Biochemist: A leucine on a helix sits amid the site on our target, a GntR-family DNA-binding transcriptional regulator from Anaerotignum. The binder is a nanobody, numbered sequentially rather than by an antibody scheme.

Target: MKVREKMKRETSREYALSVLKDNIINLDLKPGTLVSENTMALELGISRTPVREALSELANIGIVEVFPQRGSRISLIDYDMIDETYFMRNLLECGVVEEVCRVINEANIAELEENLRLQNQYCMNNNPEGLFEADNAFHKMLFQIAKKSKCYDVVRSFSIHFDRLRLLKVSASVGAKKIVEDHRAILEAIKEKDGEKAVTLMRQHLKQYEQERQELLNKFPEYFK

Starting binder: QVQLVESGGGLVQAGGSLRLSCAASGLTFSTYIMGWFRQAPGKEREFVAAIEPDGSTNYADSVKGRFTISRDNSKNTQYLQMNSLKPEDTAVYYCAALGTDDDDKDDGKLYWGQGTQVTVSS

In silico complex, binder last:
Amino acid sequence: MKVREKMKRETSREYALSVLKDNIINLDLKPGTLVSENTMALELGISRTPVREALSELANIGIVEVFPQRGSRISLIDYDMIDETYFMRNLLECGVVEEVCRVINEANIAELEENLRLQNQYCMNNNPEGLFEADNAFHKMLFQIAKKSKCYDVVRSFSIHFDRLRLLKVSASVGAKKIVEDHRAILEAIKEKDGEKAVTLMRQHLKQYEQERQELLNKFPEYFK
Amino acid sequence: QVQLVESGGGLVQAGGSLRLSCAASGLTFSTYIMGWFRQAPGKEREFVAAIEPDGSTNYADSVKGRFTISRDNSKNTQYLQMNSLKPEDTAVYYCAALGTDDDDKDDGKLYWGQGTQVTVSS
């Protein structure tokens, strides 16, 4: 587990939650790994209570399974949870990209173009963490342009299951080029102010995980339920 | 007052072994999580190993299979057996203890020893 230092204004609960989420998404805490409150508290250098509270919060969103008196297990990747996240993302992001077509300005386009340049660079240089972060930033900018930042926050609060899958696939070189190609196509439709085309391309882009499902299950059978 | 005193550090050739000890006083040893951290020059302190009151152990990936943590509650002492030592294991090794009291509201009730130097030469 990778452990950063606690920030001065961060509570011990916030610190534990942030470090755990990052390690779960990055697969440093692999699906199926058993963790203990006591050892986790020692590693983080904080008391047990904030660790227990962070694990309880992760259990409430289904990313951790708590076993009384035995510890907690990092959940396996569950496509039912991913399908539900896709349902929410599809409805919100299609609406967002349609609004972006109506309101986007030249400064917004320049920022999205620079983001796509970085995505392409990370893809060509086989940098999956860079591509993952640039992909996140691309979608975040679309929500910001549409003035729907609160909706983005809600999407992110349920995205940990999908984020594990997203980082796993790009790290395994599954569909990384397609991600960048899809974002390029979406931006071109936005530049044409073609809301109907942009929505169709966004829906297809978000649904791509279904086409990759069997390949990932074959490559990492131990990670999935 | 809690005191943790490390011993057993020193100079050893690569491939060799050392056994670190940490004697604890001023705490109810049998209820504490015990552990080891290390800090190499110019690097941050990093986790090495932990042992819970029930004997459950956990190790950093860099030391798995080479290091073994153990405890002797009758002597209020924990041990780190370090085998197949490498030059990159060179660091100051710190004993650590964390209380398991659920009523504890105090962040950072993590106690530290003074450290013992381990140097692995090639």
């Amino acid at each position: 587990m990778k452990v950063r230092e606690k920030m001065k204004r961060e509570t011990s609960r916030e610190y534990a939650l942030s470090v755990l989420k990052d390690n779960i998404i990055n697969l440093d805490l692999k699906p199926g790994t058993l963790v203990s409150e006591n050892t986790m508290a020692l590693e983080l250098g904080i008391s047990r209570t904030p660790v227990r509270e962070a694990l309880s919060e992760l259990a409430n969103i289904g990313i951790v399974e708590v076993f009384p008196q035995r510890g907690s297990r990092i959940s396996l990747i569950d496509y039912d949870m991913i399908d539900e996240t896709y349902f929410m993302r599809n409805l919100l992001e299609c609406g967002v990209v349609e609004e972006v077509c109506r309101v986007i300005n030249e400064a917004n386009i320049a920022e999205l173009e620079e983001n796509l340049r970085l995505q392409n660079q990370y893809c060509m240089n086989n940098n999956p963490e860079g591509l993952f972060e640039a992909d996140n930033a691309f979608h975040k900018m679309l929500f910001q342009i549409a003035k729907k930042s609160k909706c983005y926050d809600v999407v992110r609060s349920f995205s940990i299951h999908f984020d594990r899958l997203r980082l796993l696939k790009v790290s395994a070189s599954v569909g990384a080029k397609k991600i960048v190609e899809d974002h390029r196509a979406i931006l071109e439709a936005i530049k044409e102010k073609d809301g109907e085309k942009a929505v169709t391309l966004m829906r297809q882009h978000l649904k791509q995980y279904e086409q990759e499902r069997q390949e990932l299950l074959n490559k990492f059978p131990e990670y999935f339920k | 007052q809690v005191q943790l005193v490390e011993s057993g550090g020193g100079l050893v050739q690569a491939g060799g072994s050392l056994r670190l000890s940490c004697a604890a006083s001023g705490l109810t040893f049998s209820t504490y999580i015990m552990g080891w951290f290390r800090q190499a020059p110019g690097k941050e302190r990093e986790f090495v190993a932990a042992i819970e009151p029930d004997g459950s152990t956990n190790y950093a990936d860099s030391v798995k299979g080479r290091f073994t943590i153990s405890r002797d509650n009758s002597k209020n002492t924990q041990y780190l057996q370090m085998n197949s030592l490498k030059p990159e294991d060179t660091a100051v090794y710190y004993c650590a203890a964390l209380g398991t009291d659920d009523d504890d509201k105090d962040d950072g009730k993590l106690y530290w020893g003074q450290g013992t130097q381990v140097t692995v030469s090639s």

Structural biologist: That is target Leu42, which the binder meets with framework Phe37 and CDR3 Leu98. All structures and binding outcomes here are computed, not measured.

Biochemist: The starting design is our reference. In CDR1, Gly35 only grazes target Leu42. True or false: G35F weakens binding.

Structural biologist: True, predicted binding is far weaker, and no reliable pose emerges. There is probably no room for a ring.

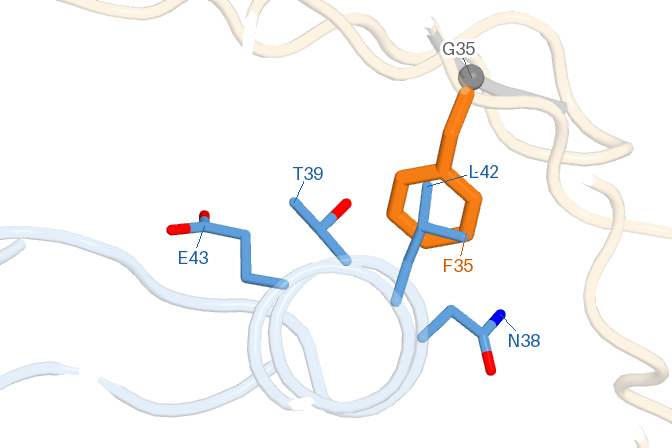
G35F overlaid on the reference pose, with the old residue gray, the new orange, and target Asn38, Thr39, Leu42 and Glu43 blue. Throughout, dashed lines are the polar contacts of just the one model drawn; the text counts only contacts that most of the models share.

Biochemist: In CDR3, Asp102 forms salt bridges with target Arg48 and Arg52 and a backbone hydrogen bond to Thr49, while Leu110 rests on target Gly45. Up, down or flat after D102G and L110I?

Structural biologist: About flat, as modelled, so the reference stays. Gly102 has no stable contact, and Ile110 meets target Leu42, Gly45 and Ile46. The pose shifts: binder Gly99 gains a backbone hydrogen bond to target Arg48, and binder Glu52 leaves target Asn38. Gains may offset losses.

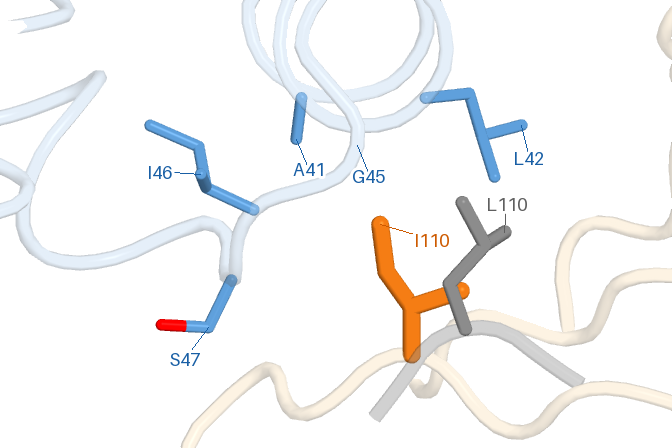
L110I beside target Leu42, Gly45 and Ile46.

Biochemist: CDR2 Ala50 brushes target Thr39 and Leu42. Tell me plainly whether A50D helps or harms when D102F also replaces that salt-bridging aspartate.

Structural biologist: The pair harms predicted binding badly, leaving no dependable pose. A buried charge or lost salt bridges could be responsible.

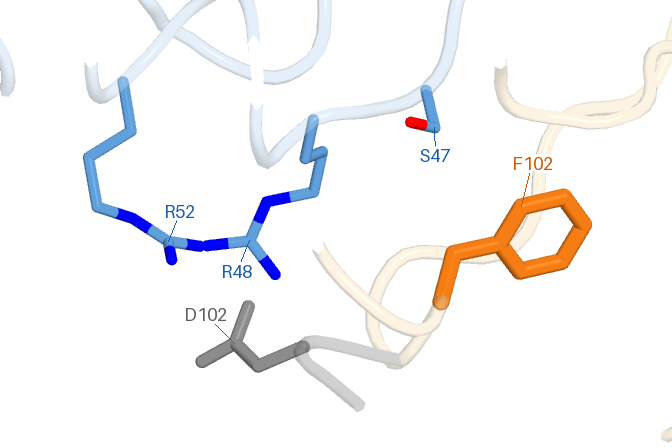
D102F overlaid on the reference pose, near target Ser47, Arg48 and Arg52.

Biochemist: CDR1 Ile33 lies against target Asn38. Does I33V loosen the hold?

Structural biologist: No, the predicted hold is firmer, and this becomes the reference. Valine also lies against target Asn38, so that contact doesn't explain the gain.

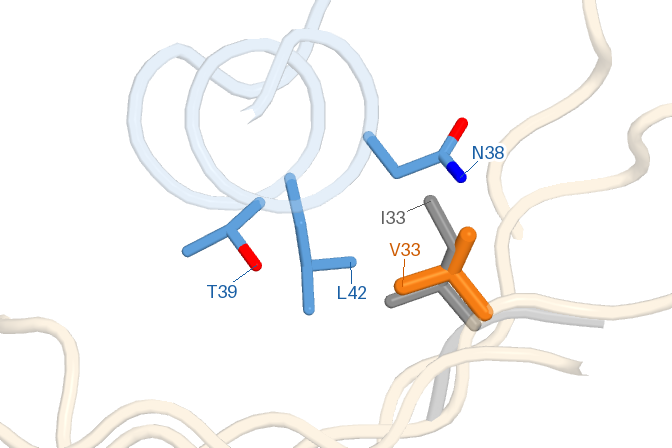
I33V beside target Asn38, Thr39 and Leu42.

Biochemist: In CDR3, Gly99 skims target Arg48, and Thr100 makes a backbone hydrogen bond to it. With G99N and T100V, would binding get stronger?

Structural biologist: Yes, it is predicted to, and both carry forward. Asn99 has no lasting contact, Val100 settles against target Asn38, and binder Asp107 picks up a hydrogen bond to target Ser12, also seen at the start. Valine's packing may help, but neither substitution is tested alone.

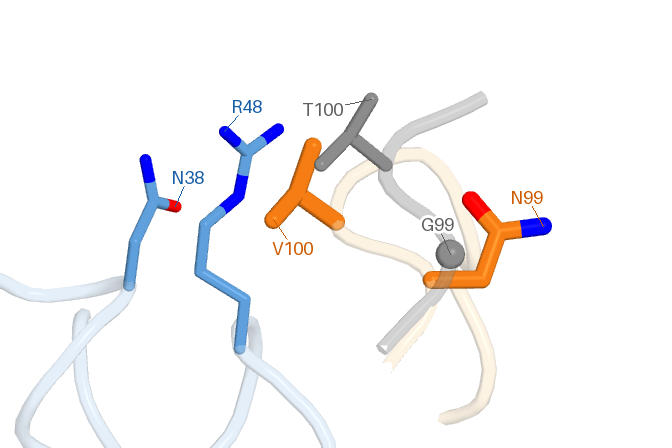
G99N and T100V with target Asn38 and Arg48.

Biochemist: CDR3 Asp106 and Asp107 both hydrogen-bond to target Ser12, and Asp106 has a backbone hydrogen bond to target Ser47. Should I prioritize D106H with D107T?

Structural biologist: No, computed binding falls. Neither new residue keeps a steady contact, suggesting that carboxylates suit target Ser12 better here.

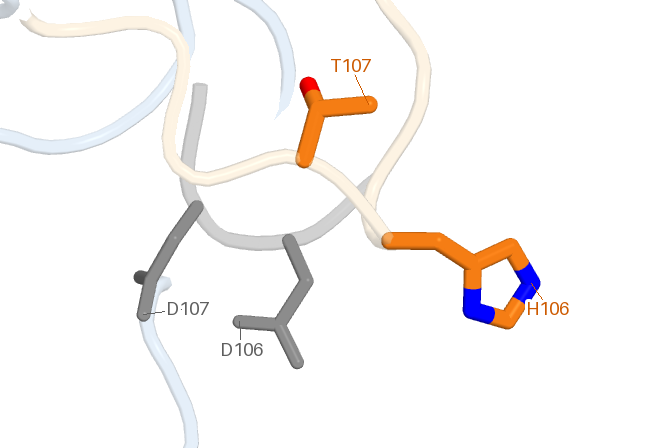
D106H and D107T, with the reference overlaid on the new pose and no target residue near enough to draw.

Biochemist: Binder Leu98 nestles against target Ala41 and Leu42, and binder Asp107 still bonds to target Ser12. True or false: L98G with D107S weakens binding.

Structural biologist: True, by a large predicted margin. Gly98 hardly reaches target Leu42, and Ser107 only grazes target Ser47. Losing both hydrophobic packing and a hydrogen bond probably outweighs the contact binder Leu110 gains with target Gly45.

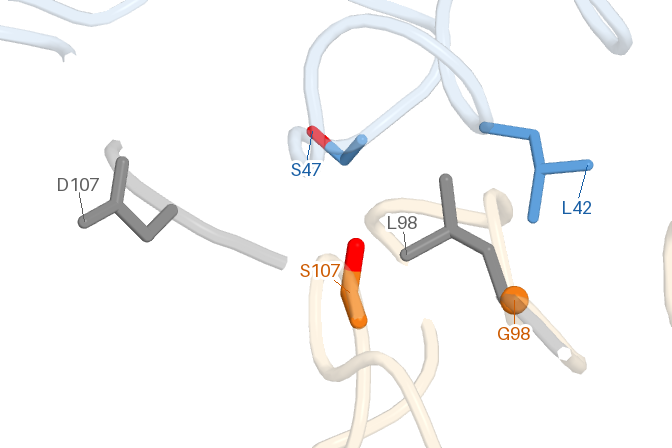
L98G and D107S near target Leu42 and Ser47, with the reference overlaid on the new pose.

Biochemist: CDR3 Lys105 lightly touches target Ser12, Ser47, Thr49 and Pro50, and binder Gly35 skims target Leu42. Up, down or flat after G35S and K105R?

Structural biologist: Far down in the predictions, with no trustworthy pose. Even serine may crowd binder position 35, though this round cannot rule out the arginine.

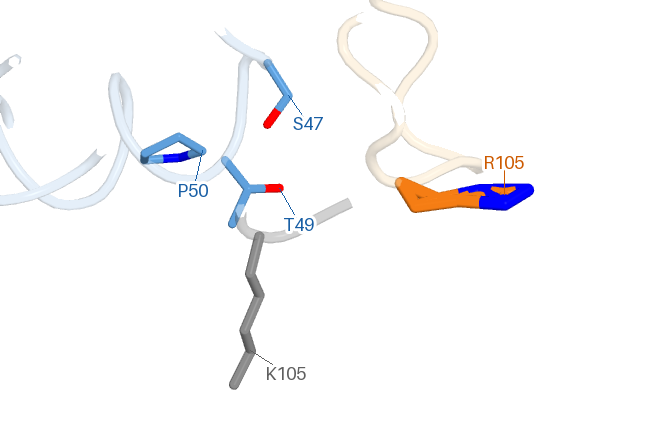
K105R overlaid on the reference pose, near target Ser47, Thr49 and Pro50.

Biochemist: Back to binder Ala50, just within reach of target Thr39 and Leu42. Does A50I alone help or harm?

Structural biologist: It greatly harms modelled binding. Isoleucine presses against both, but the pose moves. Binder Val100 and Leu110 gain packing on target Arg48 and Gly45, while binder Asn58 and Asp107 lose hydrogen bonds to target Thr39 and Ser12, respectively. The bulk seems to push the partners out of register.

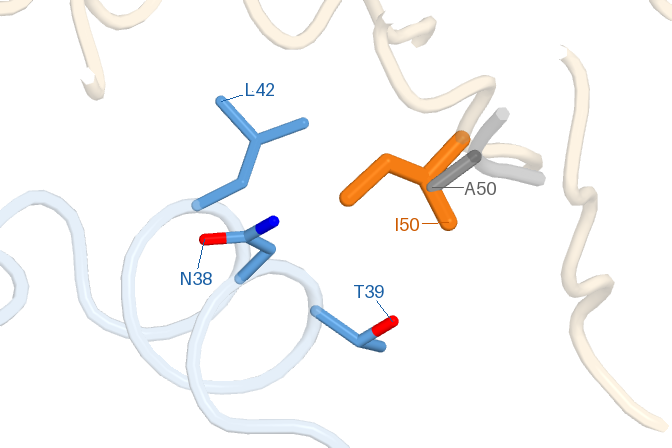
A50I beside target Asn38, Thr39 and Leu42.

Biochemist: Binder Gly35 and Leu110 both brush target Leu42, and Leu110 also skims target Gly45. Do G35L and L110R reduce the hold?

Structural biologist: Yes, the expected hold drops sharply, and no convincing pose appears. Crowding at binder position 35 again fits, although the new charge may contribute.

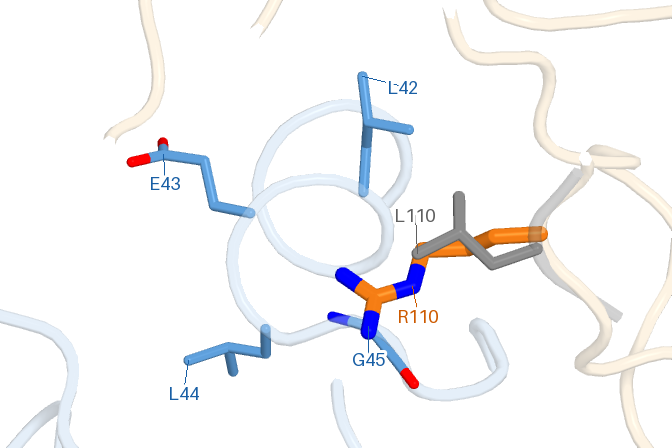
L110R overlaid on the reference pose, near target Leu42, Glu43 and Gly45.

Biochemist: CDR3 Gly108 grazes target Ile46 and Ser47, and binder Lys105 keeps its light contacts, including target Ser12. Would K105D with G108P strengthen binding?

Structural biologist: Yes, predicted binding strengthens, and this becomes the reference. Asp105 makes a backbone hydrogen bond to target Ser12 as binder Asp107 loses its bond there, and Pro108 rests on target Ile46. Proline may also stiffen the loop, but the credit belongs to the pair.

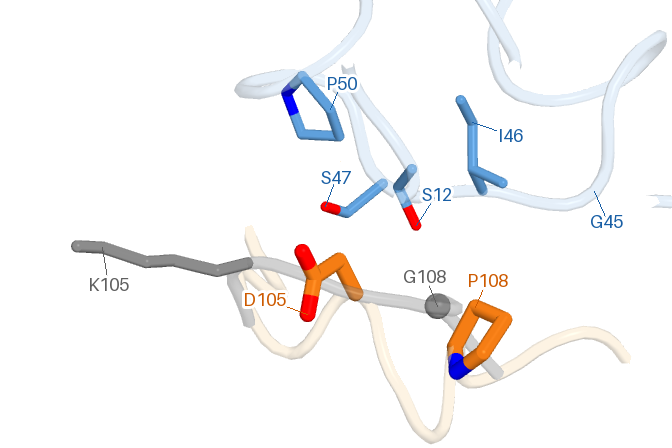
K105D and G108P near target Ser12, Ile46 and Ser47, with the earlier binder overlaid on the new pose.

Biochemist: CDR2 Glu52 hydrogen-bonds to target Ser36, Asn38 and Thr39, including the Thr39 backbone, and leans on that asparagine. CDR3 Asp101 brushes target Arg48. Should I prioritize E52T with D101W?

Structural biologist: No, predicted binding falls steeply. Thr52 scarcely reaches those partners, Trp101 still only brushes target Arg48, and binder Phe47 loses its packing on target Thr39. Threonine is probably too short to sustain the network, though tryptophan may share the blame.

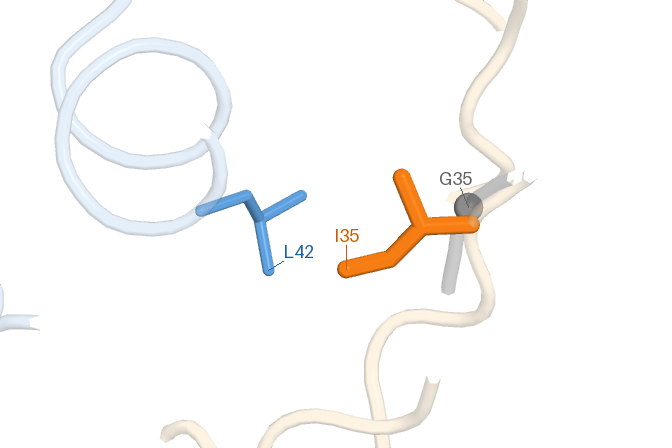
G35I beside target Leu42.

Biochemist: Binder Gly35 skims target Leu42, and CDR2 Pro53 skims target Asn38. In order of rounds, G35I with P53V comes just before the E52T pair, on the same reference. True or false: it weakens binding.

Structural biologist: True, computed binding is far weaker, with no reliable pose. Crowding at binder position 35 fits again, but losing the proline could also matter.

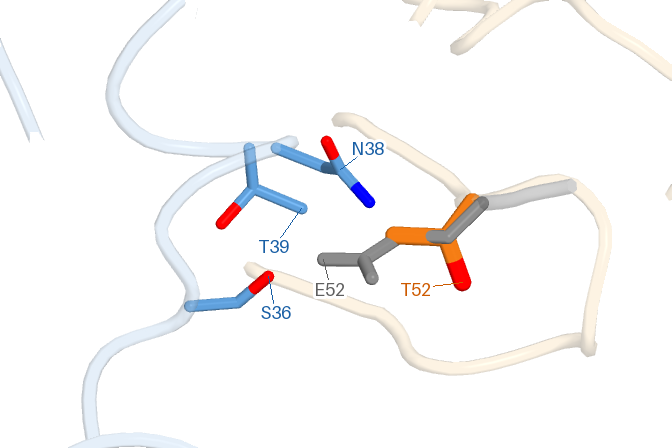
E52T beside target Ser36, Asn38 and Thr39.

Biochemist: Binder Val33 now lies against target Asn38 and Leu42. Up, down or flat after V33S?

Structural biologist: Far down, as predicted. Serine barely reaches either residue, and is probably too small and polar to replace valine's packing.

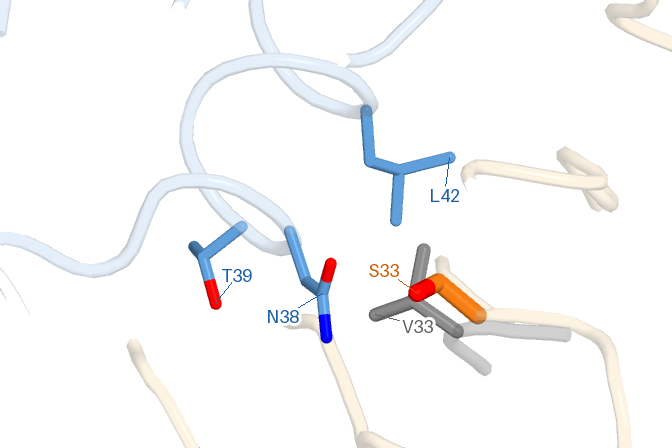
V33S beside target Asn38, Thr39 and Leu42.

Biochemist: Starting from those same valine contacts, does V33Y help or harm alongside D104E, whose CDR3 aspartate grazes target Ser47?

Structural biologist: The pair harms predicted binding severely. Glu104 remains peripheral. Tyr33 contacts target Asn38, Thr39 and Leu42 and hydrogen-bonds to that threonine, but binder Glu52 and Asn58 lose their bonds to it. The ring likely disrupts more than it adds.

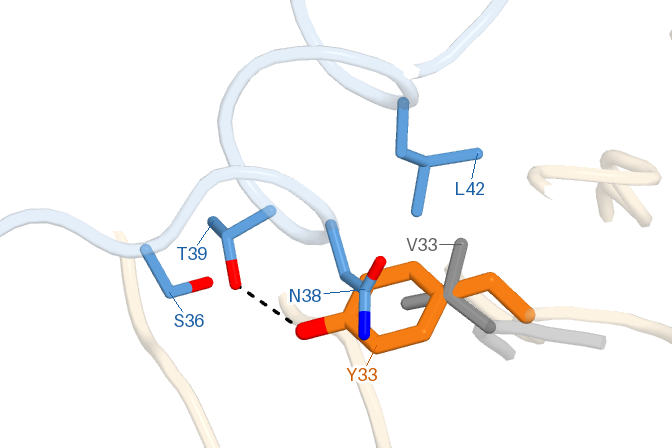
V33Y beside target Ser36, Asn38, Thr39 and Leu42.

Biochemist: Which design comes out best?

Structural biologist: The one carrying I33V, G99N, T100V, K105D and G108P. Its predicted binding is far better than the starting design's, with moderate confidence in the interface.

Final binder: QVQLVESGGGLVQAGGSLRLSCAASGLTFSTYVMGWFRQAPGKEREFVAAIEPDGSTNYADSVKGRFTISRDNSKNTQYLQMNSLKPEDTAVYYCAALNVDDDDDDDPKLYWGQGTQVTVSS

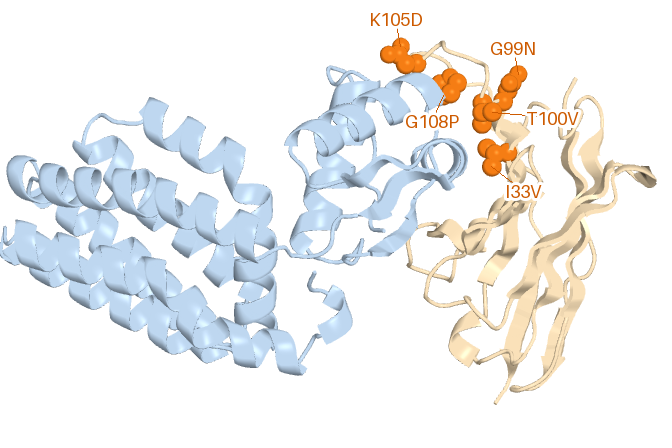
The final complex, with the target pale blue, the binder pale orange and the changed side chains as orange spheres.

Biochemist: What does this target want from a binder?

Structural biologist: The predictions favor hydrophobic packing around target Leu42 from binder Val33, Phe37 and Leu98, with Phe47 against target Thr39 and Glu43. Alongside, they favor polar side chains with enough reach: binder Glu52 bonding to target Ser36, Asn38 and Thr39, and binder Asn58 to that threonine. In CDR3, they favor Val100 on target Asn38, Pro108 on target Ile46 and aspartates near target Ser12, though that evidence comes from paired substitutions.

They also favor keeping binder Gly35 and Ala50 small, avoiding serine and probably tyrosine at position 33, and avoiding bulk that gains contact at the cost of the hydrogen bonds to target Thr39.